# Side-chain swaps in a minibinder against a Leuconostoc DUF3892 protein

The starting design is a helical minibinder of 76 residues, modelled against a helix, strands and adjoining loops of a DUF3892 domain-containing protein from Leuconostoc.

Target sequence: MNKERVLIIKLSEIKNETGWLKDRVSGAWRINLDTIIKKNITHVVAMYQQKVVDDYSLGDEAGYHLTGDDAGRVWFDLVEYEGNSPLKGKRFDYKTANPATTKDLQELLEIEVK

Starting design: SPEIEAKIRALWKKYKDRLPGISEDNFAGIIYAVMGRMPEVRSREELLEVAEEVLRFFGKKRGVEEIAEAVLEVLQ

A model of the two together, with the target as the first chain:
């Protein structure tokens, strides 16, 4: 069985504006794009206070900012997550200093807070 | 790094007219991703395969040869 790996975006805040969450998750982040592509990562989750508040699939567009305040950071397009999410609405004992990280789906599920 | 970013900006100016549908941000992301996958080029055929895979991730179907050429120029 192929391992699925998830891109996890930890947020320090959430705002009530329509579309804010999706826009914030889409960038800009310090991420190794070669890792995303090499590990065939397509599943992106927004995590706030240890809870997956929403998730997405990567869309068809991405880019690397060469200049400006976001230089060195990646943006990517997001679409609705296809199918039934195994993560959305659940809490995980997942603590990292880096706000943009990846983890094996199976390993993440093993640290769910029930 | 600033040096590689400056090279990428110069290469974008060189290749942009041959890369319709690819933005400068796309180009930069593509170059970095190919370099991360293939920091030393072992064969032209492997480089083209990696470039095509990366372009597909960015939703692009053309420009494989141009990307491969640009990566070789960055690595020199």
């Amino acid at each position: 069985m192929n391992k699925e790996r998830v891109l996890i975006i930890k947020l320090s805040e959430i705002k009530n504006e329509t579309g804010w969450l999706k826009d914030r998750v889409s960038g800009a982040w310090r991420i190794n794009l070669d890792t995303i592509i090499k590990k065939n990562i397509t599943h992106v989750v927004a995590m706030y206070q240890q809870k997956v508040v929403d998730d997405y699939s990567l869309g068809d567009e991405a880019g690397y900012h060469l200049t400006g305040d976001d230089a060195g950071r990646v943006w990517f397009d997001l679409v609705e997550y296809e199918g039934n999410s195994p993560l959305k609405g659940k809490r995980f004992d997942y603590k990292t200093a880096n706000p943009a990280t990846t983890k094996d789906l199976q390993e993440l599920l093993e640290i769910e807070v029930k | 790094s600033p040096e590689i970013e400056a090279k990428i900006r110069a290469l974008w100016k060189k290749y942009k007219d041959r890369l319709p549908g690819i933005s400068e941000d796309n180009f930069a992301g593509i170059i970095y991703a190919v370099m991360g996958r293939m920091p030393e080029v072992r064969s032209r055929e492997e480089l083209l395969e990696v470039a095509e895979e990366v372009l597909r991730f960015f939703g692009k179907k053309r420009g494989v040869e141009e990307i491969a050429e640009a990566v070789l120029e960055v690595l020199q």

The binder's first helix rests on target L66, its second lies against the strand around target Y64, and its third covers target I36, I37, L58 and A62. All structures and binding changes here are computed, not measured. Each variant applies one or more binder swaps to the current lead, initially the starting design.

## 1. F57→K + K60→R

Binder F57 rests on target I36, I37 and L58, while binder K60 forms a salt bridge with target E61. Swapping them for lysine and arginine is predicted to weaken binding. No reliable pose emerges; lost hydrophobic packing is a plausible cause, but the two swaps cannot be separated.

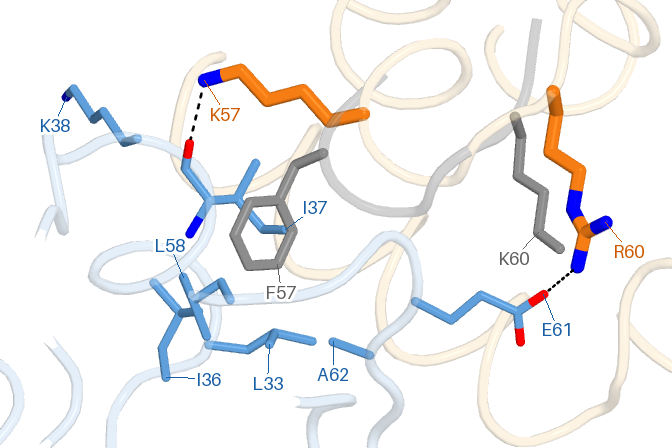
F57→K + K60→R, with old side chains in gray, new ones in orange, and target residues including I36, I37, L58 and E61 in blue. Throughout, dashed lines are the polar contacts of just the one model drawn; the text goes by what most predictions agree on, which may be fewer bonds.

## 2. F57→E

Glutamate alone replaces the ring covering target I36, I37 and L58. Computed binding goes down sharply, and the binder's placement is uncertain. This greasy patch probably disfavors charge, perhaps especially negative charge, given the nearby target D60 and E61.

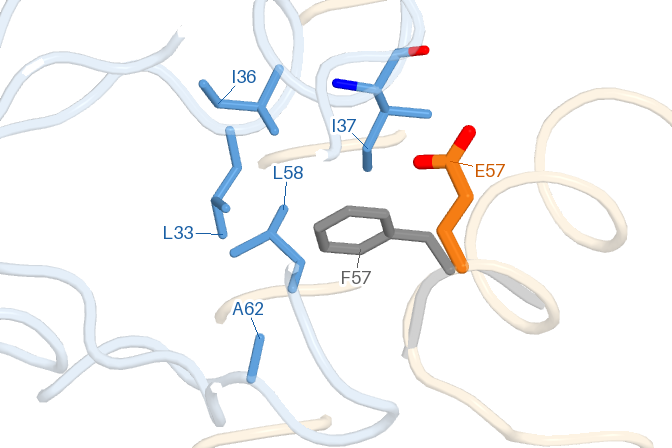
F57→E, laid onto the current lead's pose, beside target I36, I37 and L58.

## 3. D25→Y

Binder D25 shares a backbone hydrogen bond with target Y64, and both hydrogen-bonds to and leans on target W75. With tyrosine here, the design is less likely to bind, by the model. Its contacts cannot be assigned confidently, but the ring may fit poorly where the short aspartate sits.

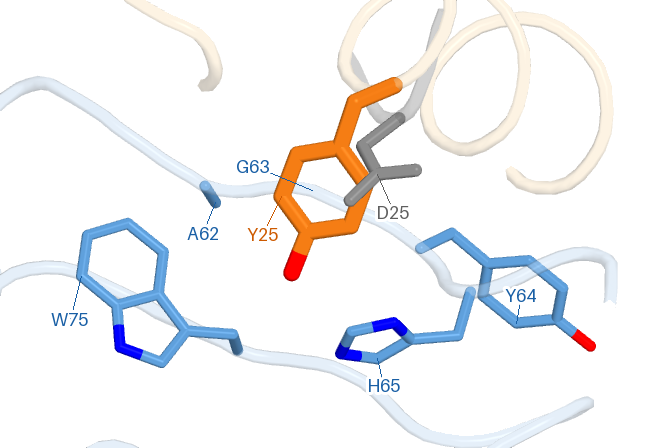
D25→Y beside target Y64, H65 and W75.

## 4. G29→M

Methionine replaces binder G29, which only grazes target L33 and Y64. Computed binding stays about level, and the swap is not kept. M29 reaches target L33, A62, G63 and V74, while contacts elsewhere are both gained and lost, so the changes may cancel.

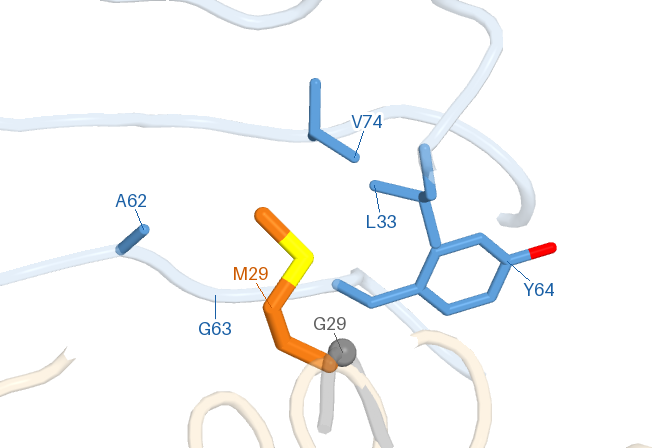
G29→M among target L33, A62, G63, Y64 and V74.

## 5. G29→D

The same glycine, close to target L33 and Y64, becomes aspartate. This is predicted to destabilize the complex severely, leaving no dependable pose. Since the larger methionine is tolerated, burying a charge is a likelier problem than size.

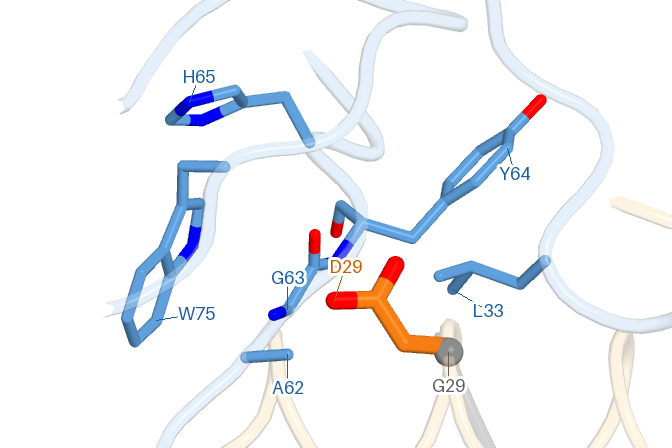
G29→D, overlaid on the current lead's pose, near target L33, G63 and Y64.

## 6. I8→V

Binder I8, which touches target L66, is shortened to valine. The swap is predicted to be harmful. V8 still meets L66, but binder E5 no longer does. Looser packing around that leucine may outweigh a new hydrogen bond between binder R37 and target D34.

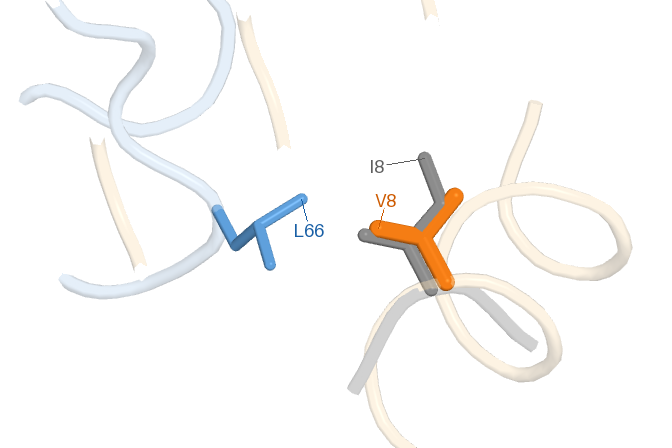
I8→V next to target L66.

## 7. D25→Y + A28→L

Tyrosine again replaces binder D25 beside target Y64 and W75, and leucine replaces binder A28, which nestles against target Y64 and L66. Computed binding falls steeply, with no trustworthy pose. The loss exceeds that of D25→Y alone, suggesting that leucine adds crowding.

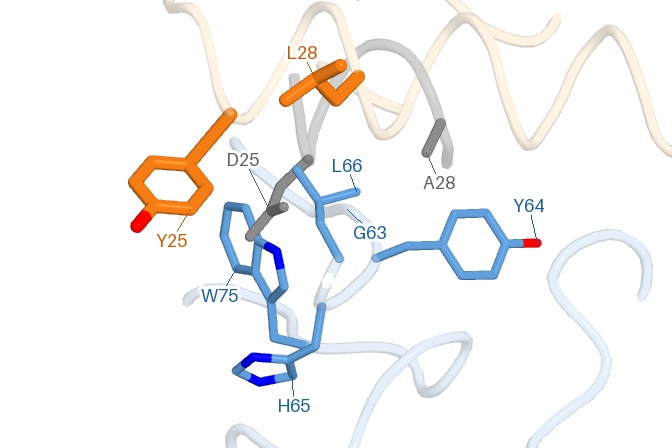
D25→Y + A28→L near target Y64, L66 and W75.

## 8. A28→R

Arginine takes the place of the small alanine against target Y64 and L66. By the model, this variant is far less likely to bind. It cannot be placed with confidence, but both swaps at this position point to a space too tight for a large side chain.

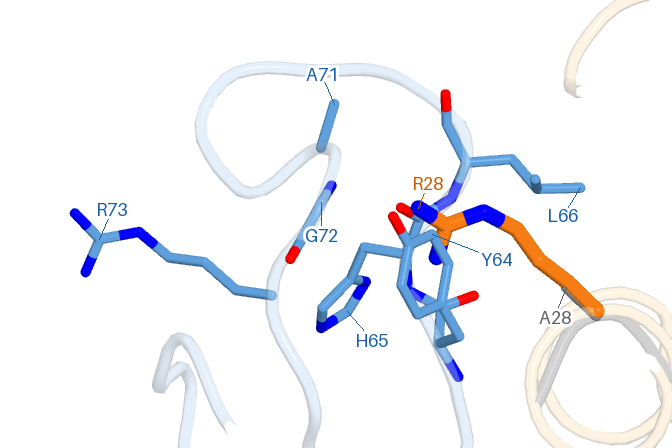
A28→R, superimposed on the current lead's pose, near target Y64, L66 and R73.

## 9. F58→N

Binder F58, which lies on target A62, becomes asparagine. The change is predicted to weaken binding greatly. Although the new geometry is uncertain, a small polar amide probably cannot replace the ring's nonpolar surface.

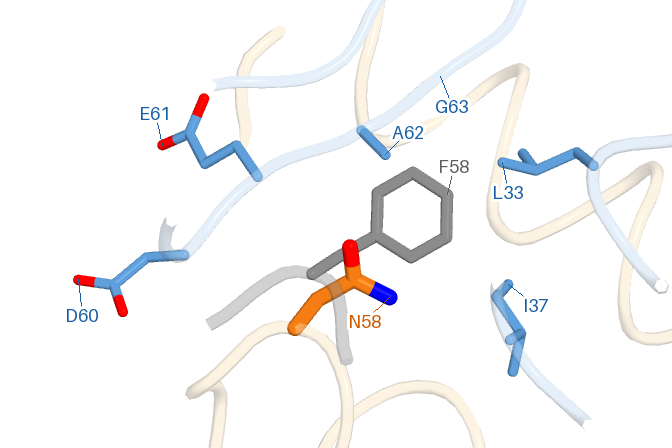
F58→N with target L33, I37, E61 and A62.

## 10. A33→R

Binder A33, in only glancing contact with target L33, D34 and I37, becomes arginine. This is predicted to be very harmful, and no convincing pose results. The alanine may face the target helix too closely to leave room for a long, charged replacement.

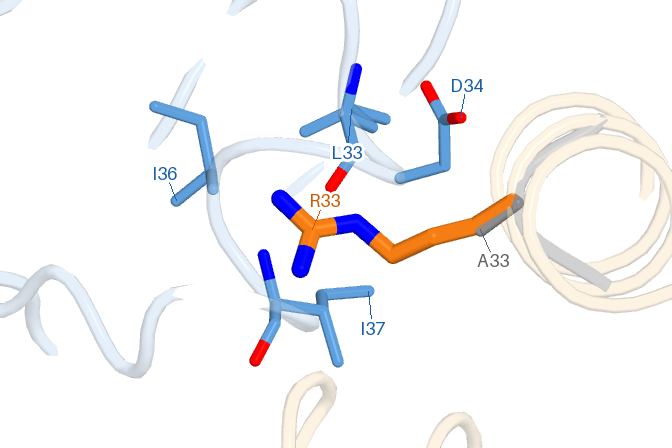
A33→R, laid onto the current lead's pose, facing target L33, D34, I36 and I37.

## 11. E5→D

Binder E5 touches target L66, and aspartate keeps its charge on a chain one carbon shorter. Computed binding goes up markedly, making this variant the current lead. D5 retains L66 and both hydrogen-bonds to and presses against target Y64, while binder R9 also settles on L66. The shorter chain seems to put its polar end where the tyrosine can use it.

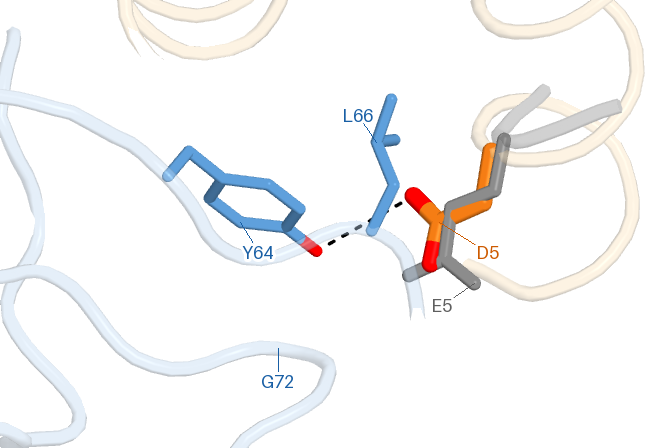
E5→D beside target Y64, L66 and G72.

## 12. N26→Q

Binder N26 hydrogen-bonds to target E61 and the backbone of target A62. Lengthening it to glutamine is predicted to destabilize the complex strongly. Q26 keeps the E61 bond but loses the backbone one, probably because the extra carbon moves the amide out of position.

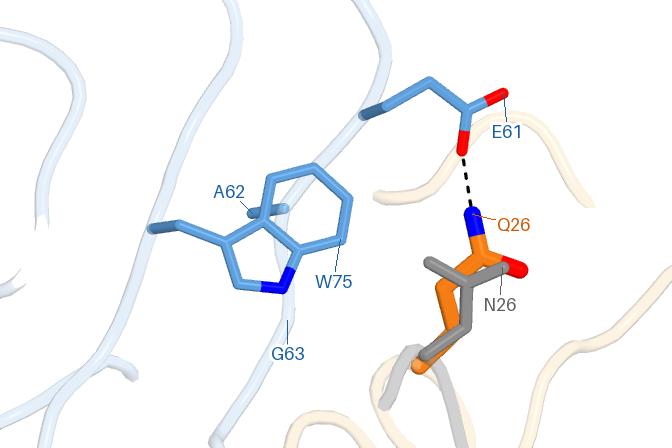
N26→Q near target E61, A62, G63 and W75.

## 13. R9→A + N26→Y

Alanine replaces binder R9 on target L66, and tyrosine replaces binder N26, the hydrogen-bond partner of target E61 and A62. Together they are predicted to weaken binding. A9 scarcely reaches L66, Y26 trades its hydrogen bonds for packing against E61 and A62, and binder F58 gains target I37. The added packing may partly offset the losses, though neither swap's share is known.

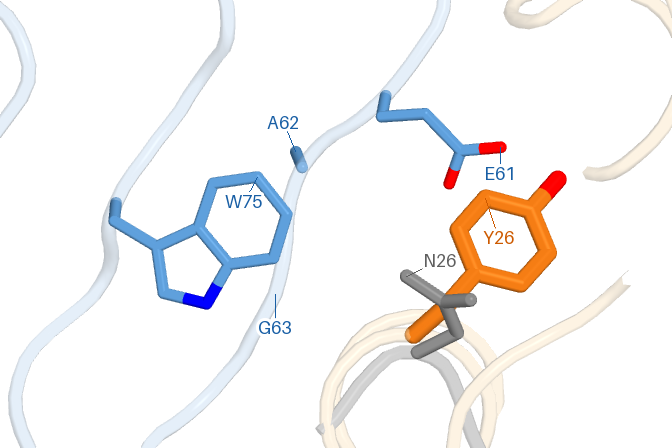
N26→Y near target E61, A62, G63 and W75.

## 14. E52→R

Arginine reverses the charge of binder E52, which has no lasting contact with the target. The swap is predicted to be helpful and joins E5→D in the current lead. R52 makes no steady contact either, but binder E40 gains a salt bridge to target K38. An indirect electrostatic effect is possible; direct contacts do not explain the gain.

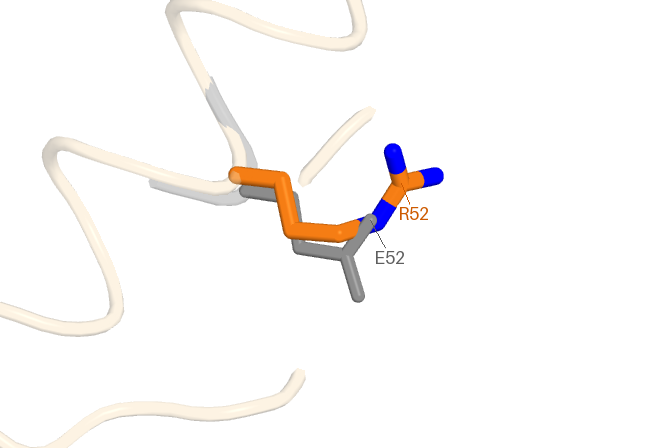
E52→R, with no target residue near enough to draw.

## 15. N26→Q + Y32→M

Glutamine again replaces binder N26 at target E61 and A62, while methionine replaces binder Y32 on target Y64. Computed binding drops far below that of the current lead. Q26 again misses the A62 backbone, M32 still touches Y64, and binder R9 gains target T67. N26→Q could explain the loss by itself, leaving methionine's effect unknown.

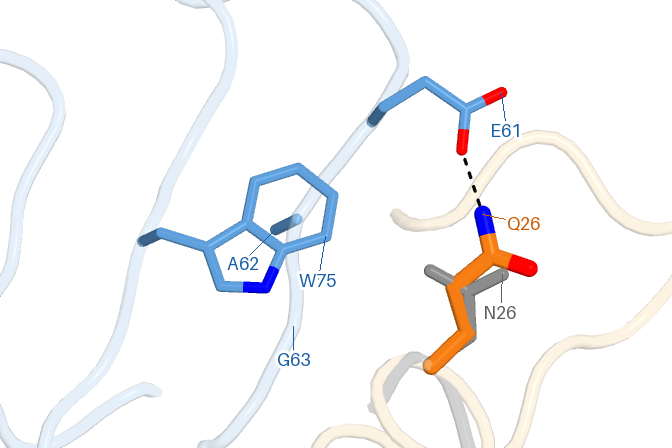
N26→Q in this variant, beside target E61, A62 and W75.

## 16. A10→E + R37→M

Binder A10, with no steady target contact, becomes glutamate, and binder R37, lying against target D34 and K38, becomes methionine. The pair is predicted to strengthen binding, and both swaps enter the current lead. M37 keeps those neighbors and adds target I37, although binder E40 loses its salt bridge to K38. Methionine may suit the isoleucine and relieve repulsion from the lysine, but A10→E could also contribute.

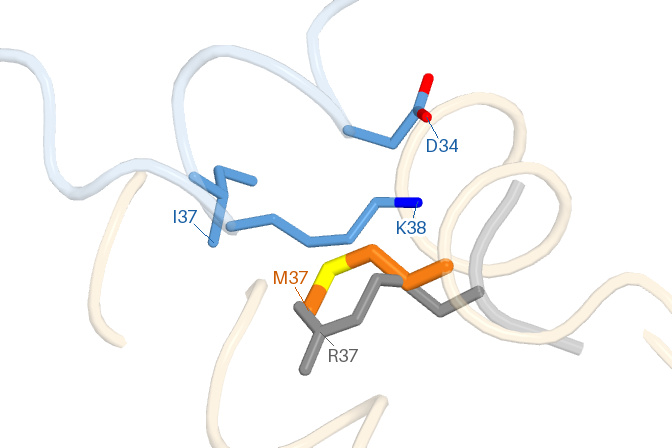
R37→M against target D34, I37 and K38.

## 17. D5→N

Binder D5, which hydrogen-bonds to target Y64 and contacts both it and target L66, becomes neutral asparagine. The swap is predicted to be harmless but offers no clear gain, so the current lead stands. N5 keeps the hydrogen bond and the L66 contact without the packing against Y64, suggesting that length and hydrogen bonding matter more here than charge.

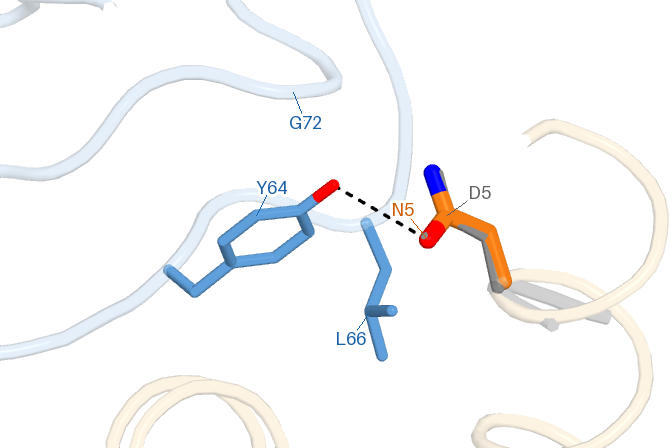
D5→N beside target Y64, L66 and G72.

## The final design and what the target favors

The best design carries E5→D + A10→E + R37→M + E52→R. By the model, it is far more likely to bind than the starting design, and its interface is predicted with confidence.

Final design: SPEIDAKIRELWKKYKDRLPGISEDNFAGIIYAVMGMMPEVRSREELLEVAREVLRFFGKKRGVEEIAEAVLEVLQ

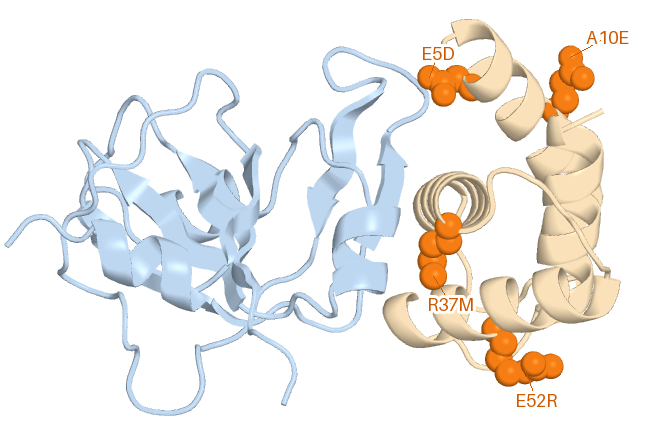
The final complex, with the target pale blue, the binder pale orange, and side chains that differ from the start as orange spheres.

Around target Y64 and L66, the predictions favor a short hydrogen-bonding residue, aspartate or asparagine, at binder position 5, isoleucine over valine at 8, and a small alanine at 28. Along the target strand they favor binder D25, which engages target Y64 and W75, and binder N26, whose length appears matched to the backbone of target A62.

On the nonpolar surface formed by target I36, I37, L58 and A62, the predictions favor the hydrophobic rings of binder F57 and F58. Methionine at binder position 37 is favored in company with E10, as is arginine at 52, outside the direct interface.

The changes to avoid in the binder, by the model, are charge at 57, a small polar residue at 58, aspartate at 29, arginine at 33, and longer or bulkier side chains at 25, 26 and 28.